Reshaping a Minibinder Against a STAS/SEC14 Domain Protein

The starting design is a 76-residue minibinder with three helices, the first two of which lie against the target, a STAS/SEC14 domain-containing protein from Cytophagales. The structures and binding changes described here all come from computation, and none has been measured.

Target sequence: MNQISEIKGKSLLREKNLEVTYDPDTNILFCRWIGFQNKEKIMTSGKKILELFKQQKNCAKILNDNREVTGPWQDAAEWTAKEWFPQMEKAGLKHFAWIFSDNIFAELSAKSAQPSSDIVTTFKSFNEAVEWLNSKP

Starting binder: DYERMRRILREYFRRFLRARRRGDDEGVEEAIEELYDALEFLLYEYNKAKRRGDTEGARRLKELIVELVDFIREHI

Here is the predicted structure of the unmutated complex.
Amino acid sequence: MNQISEIKGKSLLREKNLEVTYDPDTNILFCRWIGFQNKEKIMTSGKKILELFKQQKNCAKILNDNREVTGPWQDAAEWTAKEWFPQMEKAGLKHFAWIFSDNIFAELSAKSAQPSSDIVTTFKSFNEAVEWLNSKP
Amino acid sequence: DYERMRRILREYFRRFLRARRRGDDEGVEEAIEELYDALEFLLYEYNKAKRRGDTEGARRLKELIVELVDFIREHI
């Protein structure tokens, strides 16, 4: 059983709905989404992630952790897929590990938010996601 | 998937009731928005199932919609 409480790295954002941490040893940007999300929160927070991602030299890897997301966010899925992901890819994102929520409404929202590119791989556990990202350049 | 949806709806009901009991106004507002977002999702899926002739899927989704609407009427 792996514990995530001690991510080595710099806390870049700590808000009620989102925590972002960067580990310069692995070059992984960790995005932990928490609780209620709606379209406004997702767009606002997504733009913050983009700016933080651009500030990290040589970062191409994101671990996106939705395990604590509780509600449906289907109305943000199109923006995420067609605007956010392309902007992230233009900024250098190459590998996106997505841990889905066990909440079926949130899970289905995330499935609808997939980009047309192949940068996303999904996982059920944090350890598998981290191992996968660490196997990438 | 319908049993997973029913389980999550009942978790939403409990979160709403807990927030109201504790006087957590922000939590109540978020829980209400979650309930209405779930209703819109279920209605969208229900209409899709009807259009494609999935009678059993539509029936199961209608059961979830009724349970959710009953909760809203009783408590909100």

The binder's Met5, Ile8, Leu9, Tyr12, Ala38, Phe41 and Leu42 gather around the target's Phe105. Nearby, binder Arg4 pairs with target Glu107, while the acidic face of binder helix 2 meets the target loops bearing Lys16, Phe36, Asn38 and Thr70 to Pro72. Each round makes replacements in the parent sequence, meaning the best design so far, and is judged against it.

Round 1 makes R15N in helix 1, where Arg15 rests against the target's Thr70. The calculations indicate that R15N is neutral toward complex formation. The shorter asparagine keeps no steady contact, although binder Glu33 now leans on target Asn38 and binder Glu34 gains a hydrogen bond to the backbone of target Gly71. The arginine's contact appears dispensable, and the parent sequence stands.

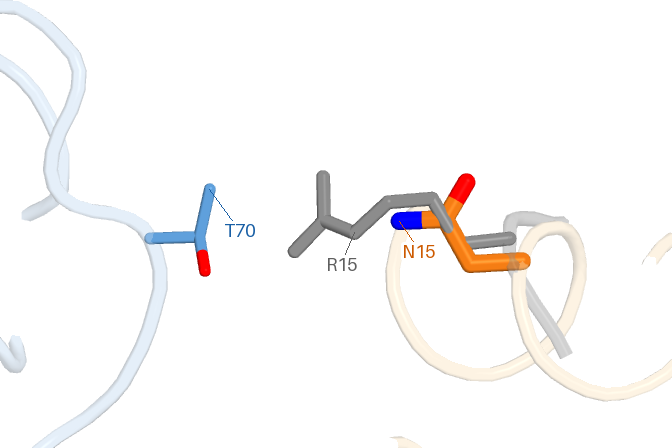
R15N beside target Thr70, with the old side chain in gray, the new one in orange and the target in blue. Dashes in these pictures mark polar contacts in a single prediction; the text counts only contacts that most of the models share.

Round 2 makes E30W in helix 2. Glu30 forms a salt bridge with target Lys16 and lies against target Phe36. The prediction flags E30W as a possible affinity loss. The complex can no longer be modelled with confidence, so the new contacts are unknown. Losing the charge pair, or adding a bulky ring, may be responsible. The replacement is dropped.

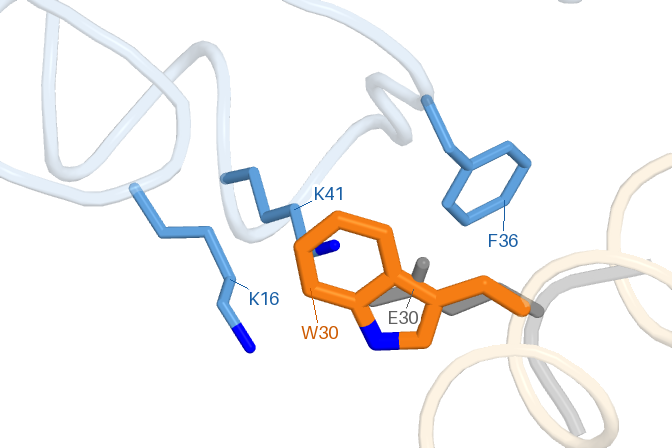
E30W with target Lys16, Phe36 and Lys41.

Round 3 makes E34Y, one helical turn along. Glu34 touches the target's Phe36 and Gly71 and hydrogen-bonds to its Thr70. The computed binding call for E34Y is a loss. Again no reliable arrangement emerges. Tyrosine may be unable to reproduce the glutamate's hydrogen bond in the available space, and Glu34 stays.

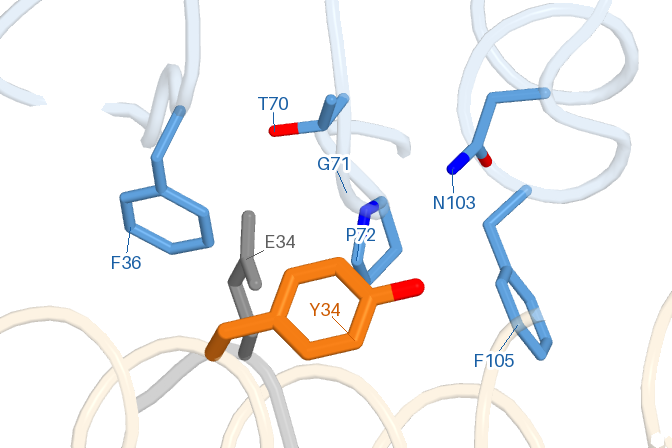
E34Y with target Phe36, Thr70, Gly71, Pro72, Asn103 and Phe105.

Round 4 makes E34V, replacing the same glutamate beside target Phe36, Thr70 and Gly71. Here the call is that predicted binding is sharply down. The binder's placement is too uncertain to assign contacts. Valine is short, has no side-chain hydrogen bonds and is a modest helix former. With both a large and a small substitute rejected, this parent sequence seems to rely on Glu34 to hold its position.

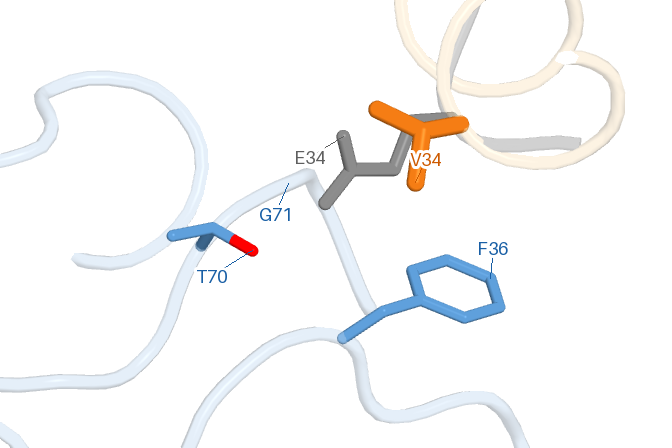
E34V with target Phe36, Thr70 and Gly71.

Round 5 makes A38T in helix 2, where the alanine's methyl group meets target Phe105. The binder with A38T is expected to bind far more avidly than the parent sequence. Thr38 still touches Phe105, but other contacts shift. Binder Ile8 reaches target Ile104, binder Glu30 pairs with target Lys41, and binder Glu34 hydrogen-bonds to the backbone of target Gly71, while binder Leu9 draws away from Phe105. The slightly larger side chain may fill space beside the ring and seat both helices better. A38T is carried forward.

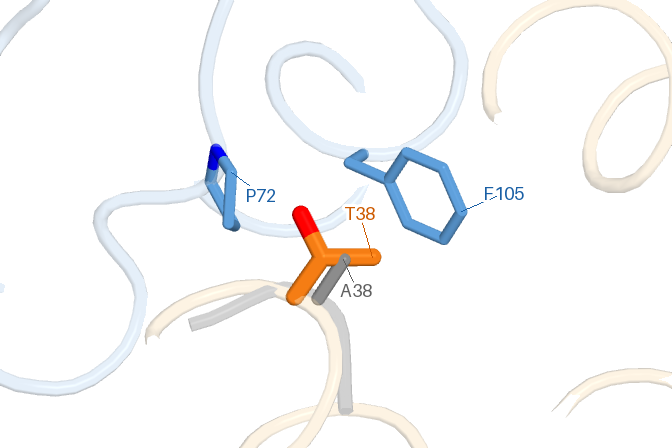
A38T with target Pro72 and Phe105.

Round 6 makes V66I in helix 3, where Val66 has no lasting contact with the target. The modelled effect of V66I leaves target engagement comparable to that of the parent sequence. Isoleucine also stays clear of the interface, which probably explains why its extra carbon matters little. Val66 is retained.

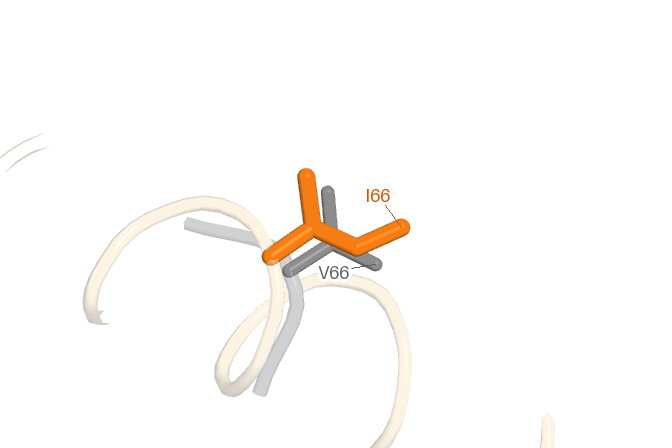
V66I, with no target residue near enough to be drawn.

Round 7 makes E33Q in helix 2. Glu33 lies against target Phe36 and hydrogen-bonds to target Asn38. The calculations indicate that E33Q neither favors nor disfavors complex formation. Glutamine keeps the Phe36 contact but loses the hydrogen bond, and the salt bridge from binder Glu30 to target Lys41 also disappears. Neither polar link seems essential. The parent sequence is unchanged.

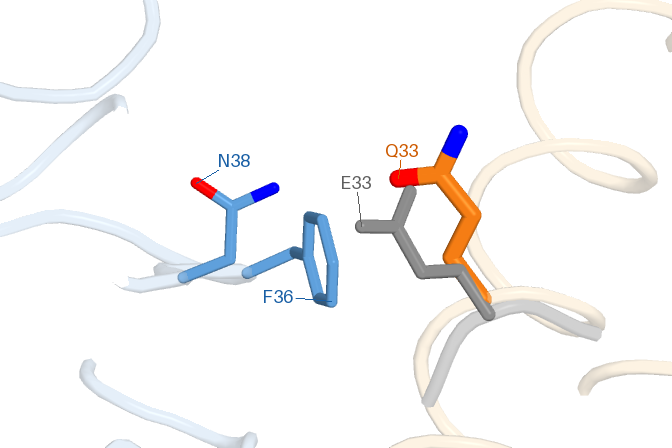
E33Q with target Phe36 and Asn38.

Round 8 makes D1I at the binder's amino terminus, where Asp1 only grazes target Ile104. The prediction flags D1I as a possible affinity gain. Isoleucine settles against both Ile104 and Leu108, which project from neighboring turns of a target helix. A hydrocarbon side chain probably covers this greasy patch better than a carboxylate, which prefers water. D1I joins A38T in the parent sequence.

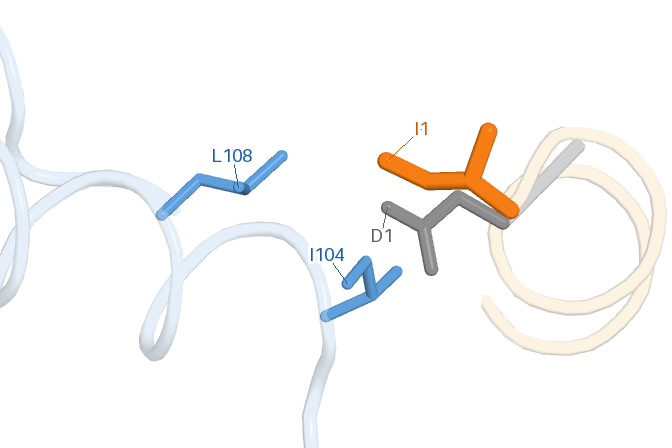
D1I with target Ile104 and Leu108.

Round 9 makes I8T in helix 1, where Ile8 contacts the target's Asn103 and Phe105. The computed binding call for I8T is no change. Threonine gives up Asn103 but still meets Phe105, suggesting that a smaller branched side chain is enough here. The replacement is not adopted in this round.

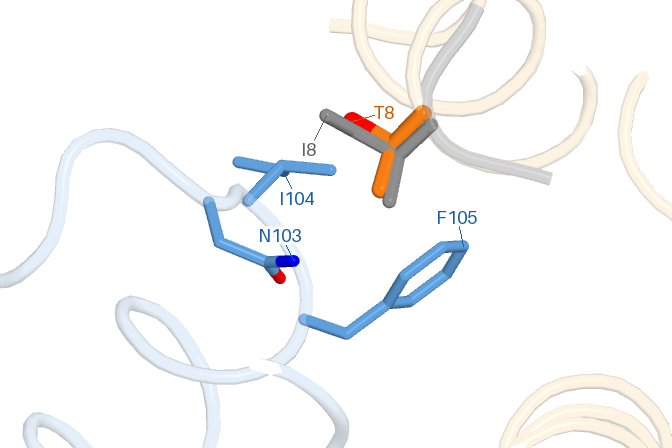
I8T with target Asn103, Ile104 and Phe105.

Round 10 makes I8T+A19L. Ile8 touches target Asn103 and Phe105, whereas Ala19, farther along helix 1, has no steady partner on the target. The call for I8T+A19L is that predicted binding is up. Thr8 again keeps only Phe105, and Leu19 remains off the interface. Since I8T alone is neutral in the same parent sequence, the gain points to A19L, by itself or together with Thr8. The contacts do not explain it. Both replacements are carried forward.

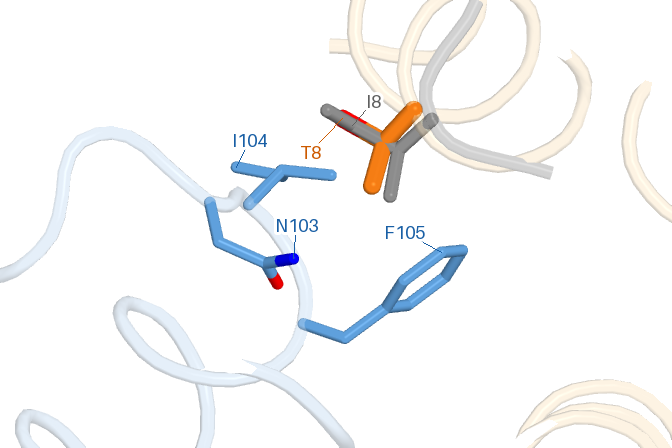
The I8T replacement of round 10 with target Asn103, Ile104 and Phe105.

Round 11 makes Y12E in helix 1. Tyr12 rests on target Phe105 and hydrogen-bonds to the target's Asn103 and Gly71 backbone. The binder with Y12E is expected to bind about as avidly as the parent sequence. Glutamate loses both hydrogen bonds and merely brushes Phe105, while binder Thr8 picks up target Ile104. That contact may compensate, or the tyrosine may contribute less than its connections suggest. Tyr12 stays.

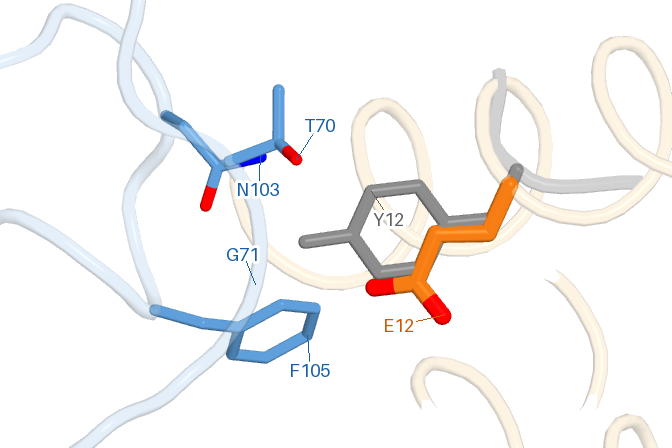
Y12E with target Thr70, Gly71, Asn103 and Phe105.

Round 12 makes I1H, replacing the isoleucine that covers target Ile104 and Leu108. Modelled target engagement with I1H is comparable to that of the parent sequence. Histidine lies against the same two residues, so a largely uncharged ring can apparently cover the patch as well as an aliphatic chain. Ile1 is retained.

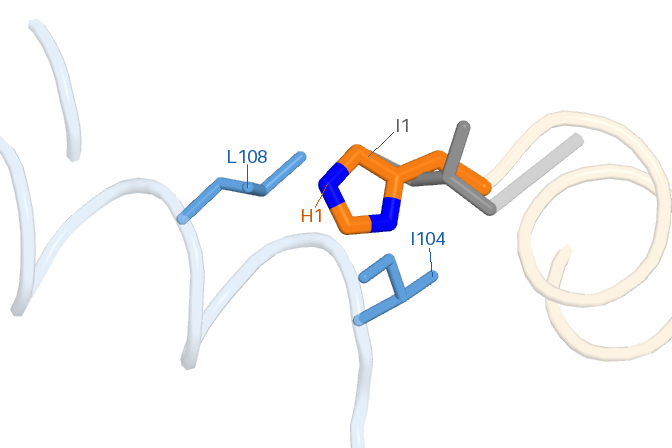
I1H with target Ile104 and Leu108.

Round 13 makes E34V in the current parent sequence, where Glu34 touches target Phe36 and Gly71 and hydrogen-bonds to both Thr70 and the Gly71 backbone. The calculations indicate that E34V is now neutral toward complex formation. Valine keeps only the Phe36 contact. The same replacement causes a large predicted loss in round 4, so the changes adopted since then may anchor the binder well enough to spare these hydrogen bonds. A replacement's effect can thus depend on its background. Glu34 remains.

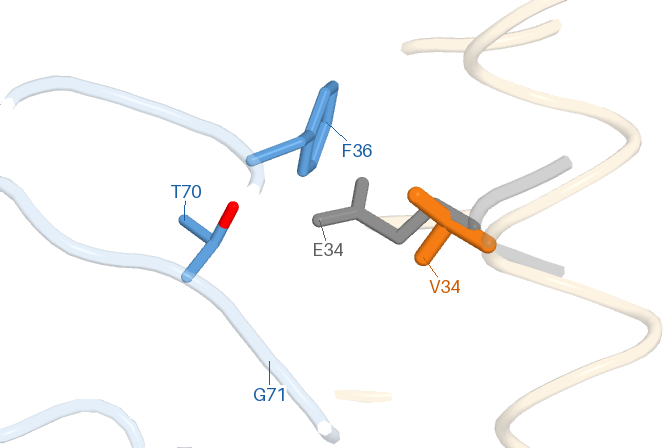
The E34V replacement of round 13 with target Phe36, Thr70 and Gly71.

Round 14 makes K62R in helix 3, where Lys62 makes no persistent target contact. The prediction flags K62R as possibly having no effect on affinity. Arginine preserves the positive charge and likewise finds no partner on the target, so the interface is probably undisturbed. The replacement is set aside.

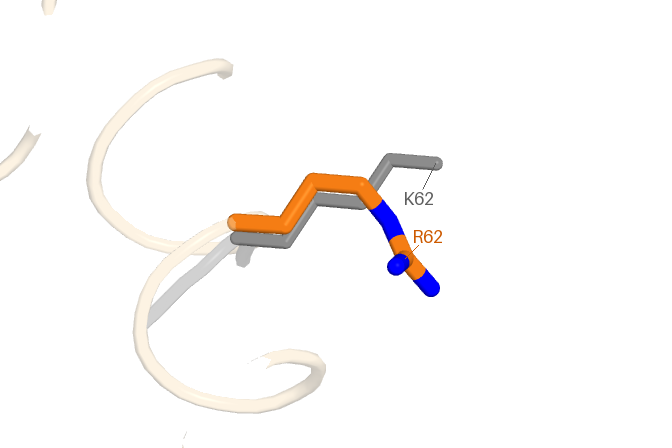
K62R, with no target residue within drawing distance.

Round 15 makes Y12Q+E33S. Tyr12 engages the target's Gly71, Asn103 and Phe105, and Glu33 engages its Phe36 and Asn38. The computed binding call for the pair is no change. Gln12 only skims Phe105, Ser33 still touches Phe36, and both positions lose their hydrogen bonds to the target. Meanwhile binder Thr8 meets target Ile104, binder Glu30 pairs with target Lys16, and binder Glu34 leans on target Thr70. The polar contacts seem able to rearrange at little cost. Neither replacement is kept.

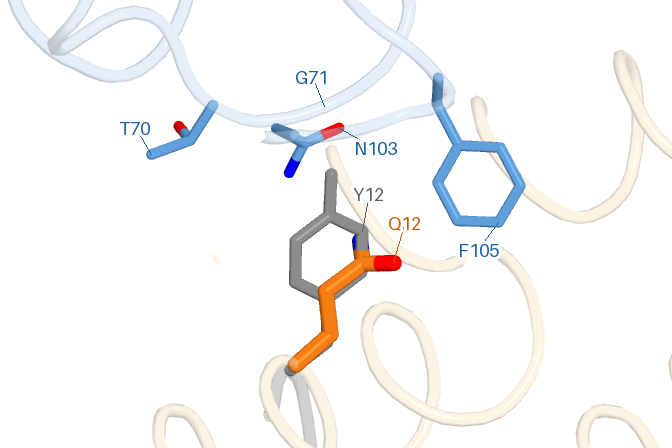
Y12Q with target Thr70, Gly71, Asn103 and Phe105.

Round 16 makes E40K, reversing the charge of a helix 2 residue with no regular target contact. The call for E40K is that predicted binding is flat. Lysine does form a salt bridge with target Asp75, but the cost of shedding water and ordering a flexible side chain may cancel the attraction. Glu40 stays.

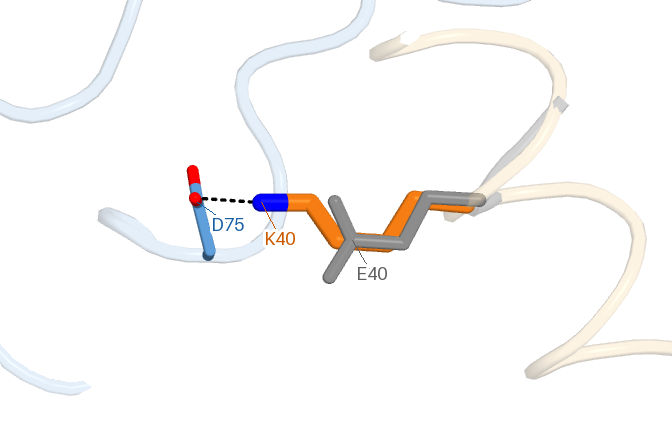
E40K with target Asp75.

Round 17 makes L9Q+F41Y. Leu9 in helix 1 lightly touches target Phe105, while Phe41 in helix 2 sits among the target's Pro72, Gln74, Phe105 and Leu108. The binder with L9Q+F41Y is expected to bind less avidly than the parent sequence. Gln9 remains at the fringe of Phe105, and Tyr41 loses Pro72 while keeping the other partners. Binder Glu30 gains a salt bridge with target Lys16. Both replacements bring polar groups toward the hydrophobic center, a plausible cost, but their effects cannot be separated. Both are dropped.

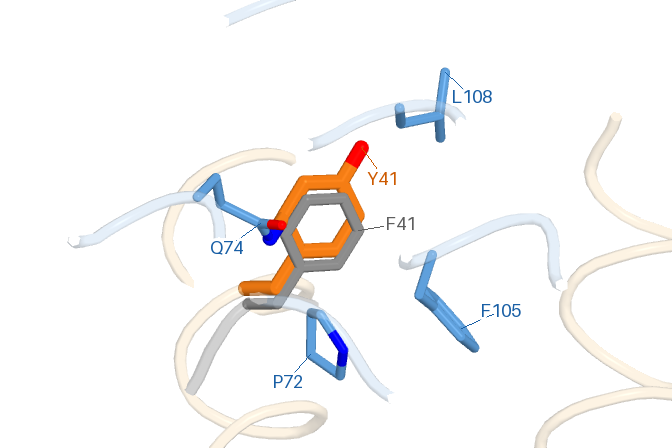
F41Y with target Pro72, Gln74, Phe105 and Leu108.

Round 18 makes I1E+R4N. Ile1 covers target Ile104 and Leu108. Arg4, in helix 1, also touches Ile104, pairs with target Glu107 and hydrogen-bonds to the backbone of target Asp102. Modelled target engagement with I1E+R4N is reduced relative to the parent sequence. Glu1 scarcely reaches the hydrophobic patch, and Asn4 retains only Ile104. Poorer coverage, loss of the arginine's polar links, or both could account for the decline. The parent sequence stands.

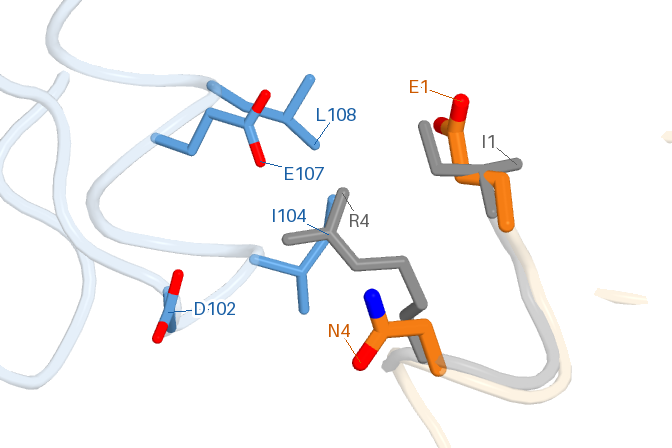
I1E+R4N with target Asp102, Ile104, Glu107 and Leu108.

The best design overall is the one from round 10, carrying D1I+I8T+A19L+A38T. Its interface is modelled with confidence, and its predicted binding is far better than that of the starting design.

Final binder: IYERMRRTLREYFRRFLRLRRRGDDEGVEEAIEELYDTLEFLLYEYNKAKRRGDTEGARRLKELIVELVDFIREHI

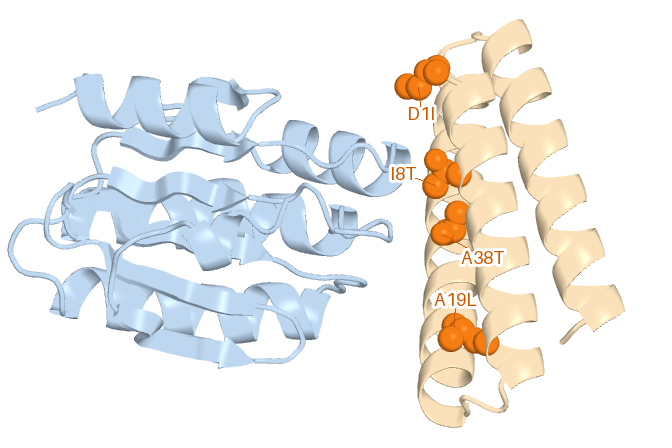
The whole final complex, with the target in pale blue, the binder in pale orange and the side chains that differ from the start as orange spheres.

The predictions favor a binder that closely covers the target's Ile104, Phe105 and Leu108. Threonine at binder position 38, against target Phe105 and Pro72 in the final model, gives the largest gain, with the hydrophobic Met5 and Phe41 sharing that surface. Position 1 does best with a side chain that covers the patch, such as isoleucine or histidine, and position 8 accepts isoleucine or threonine. Leu19 is favored alongside Thr8, although it lies off the interface.

Around this center, the predictions support keeping binder Arg4 opposite target Glu107, and binder Glu30 and Glu34 against the target's loops, though Glu34 matters less in the improved design. Positions 12, 15, 33 and 40 tolerate the polar replacements tried, and conservative changes in helix 3 bring no benefit. The changes to avoid are large aromatics at positions 30 and 34, added polarity at 9 and 41 together, and an acid at position 1, whether alone or combined with the loss of Arg4.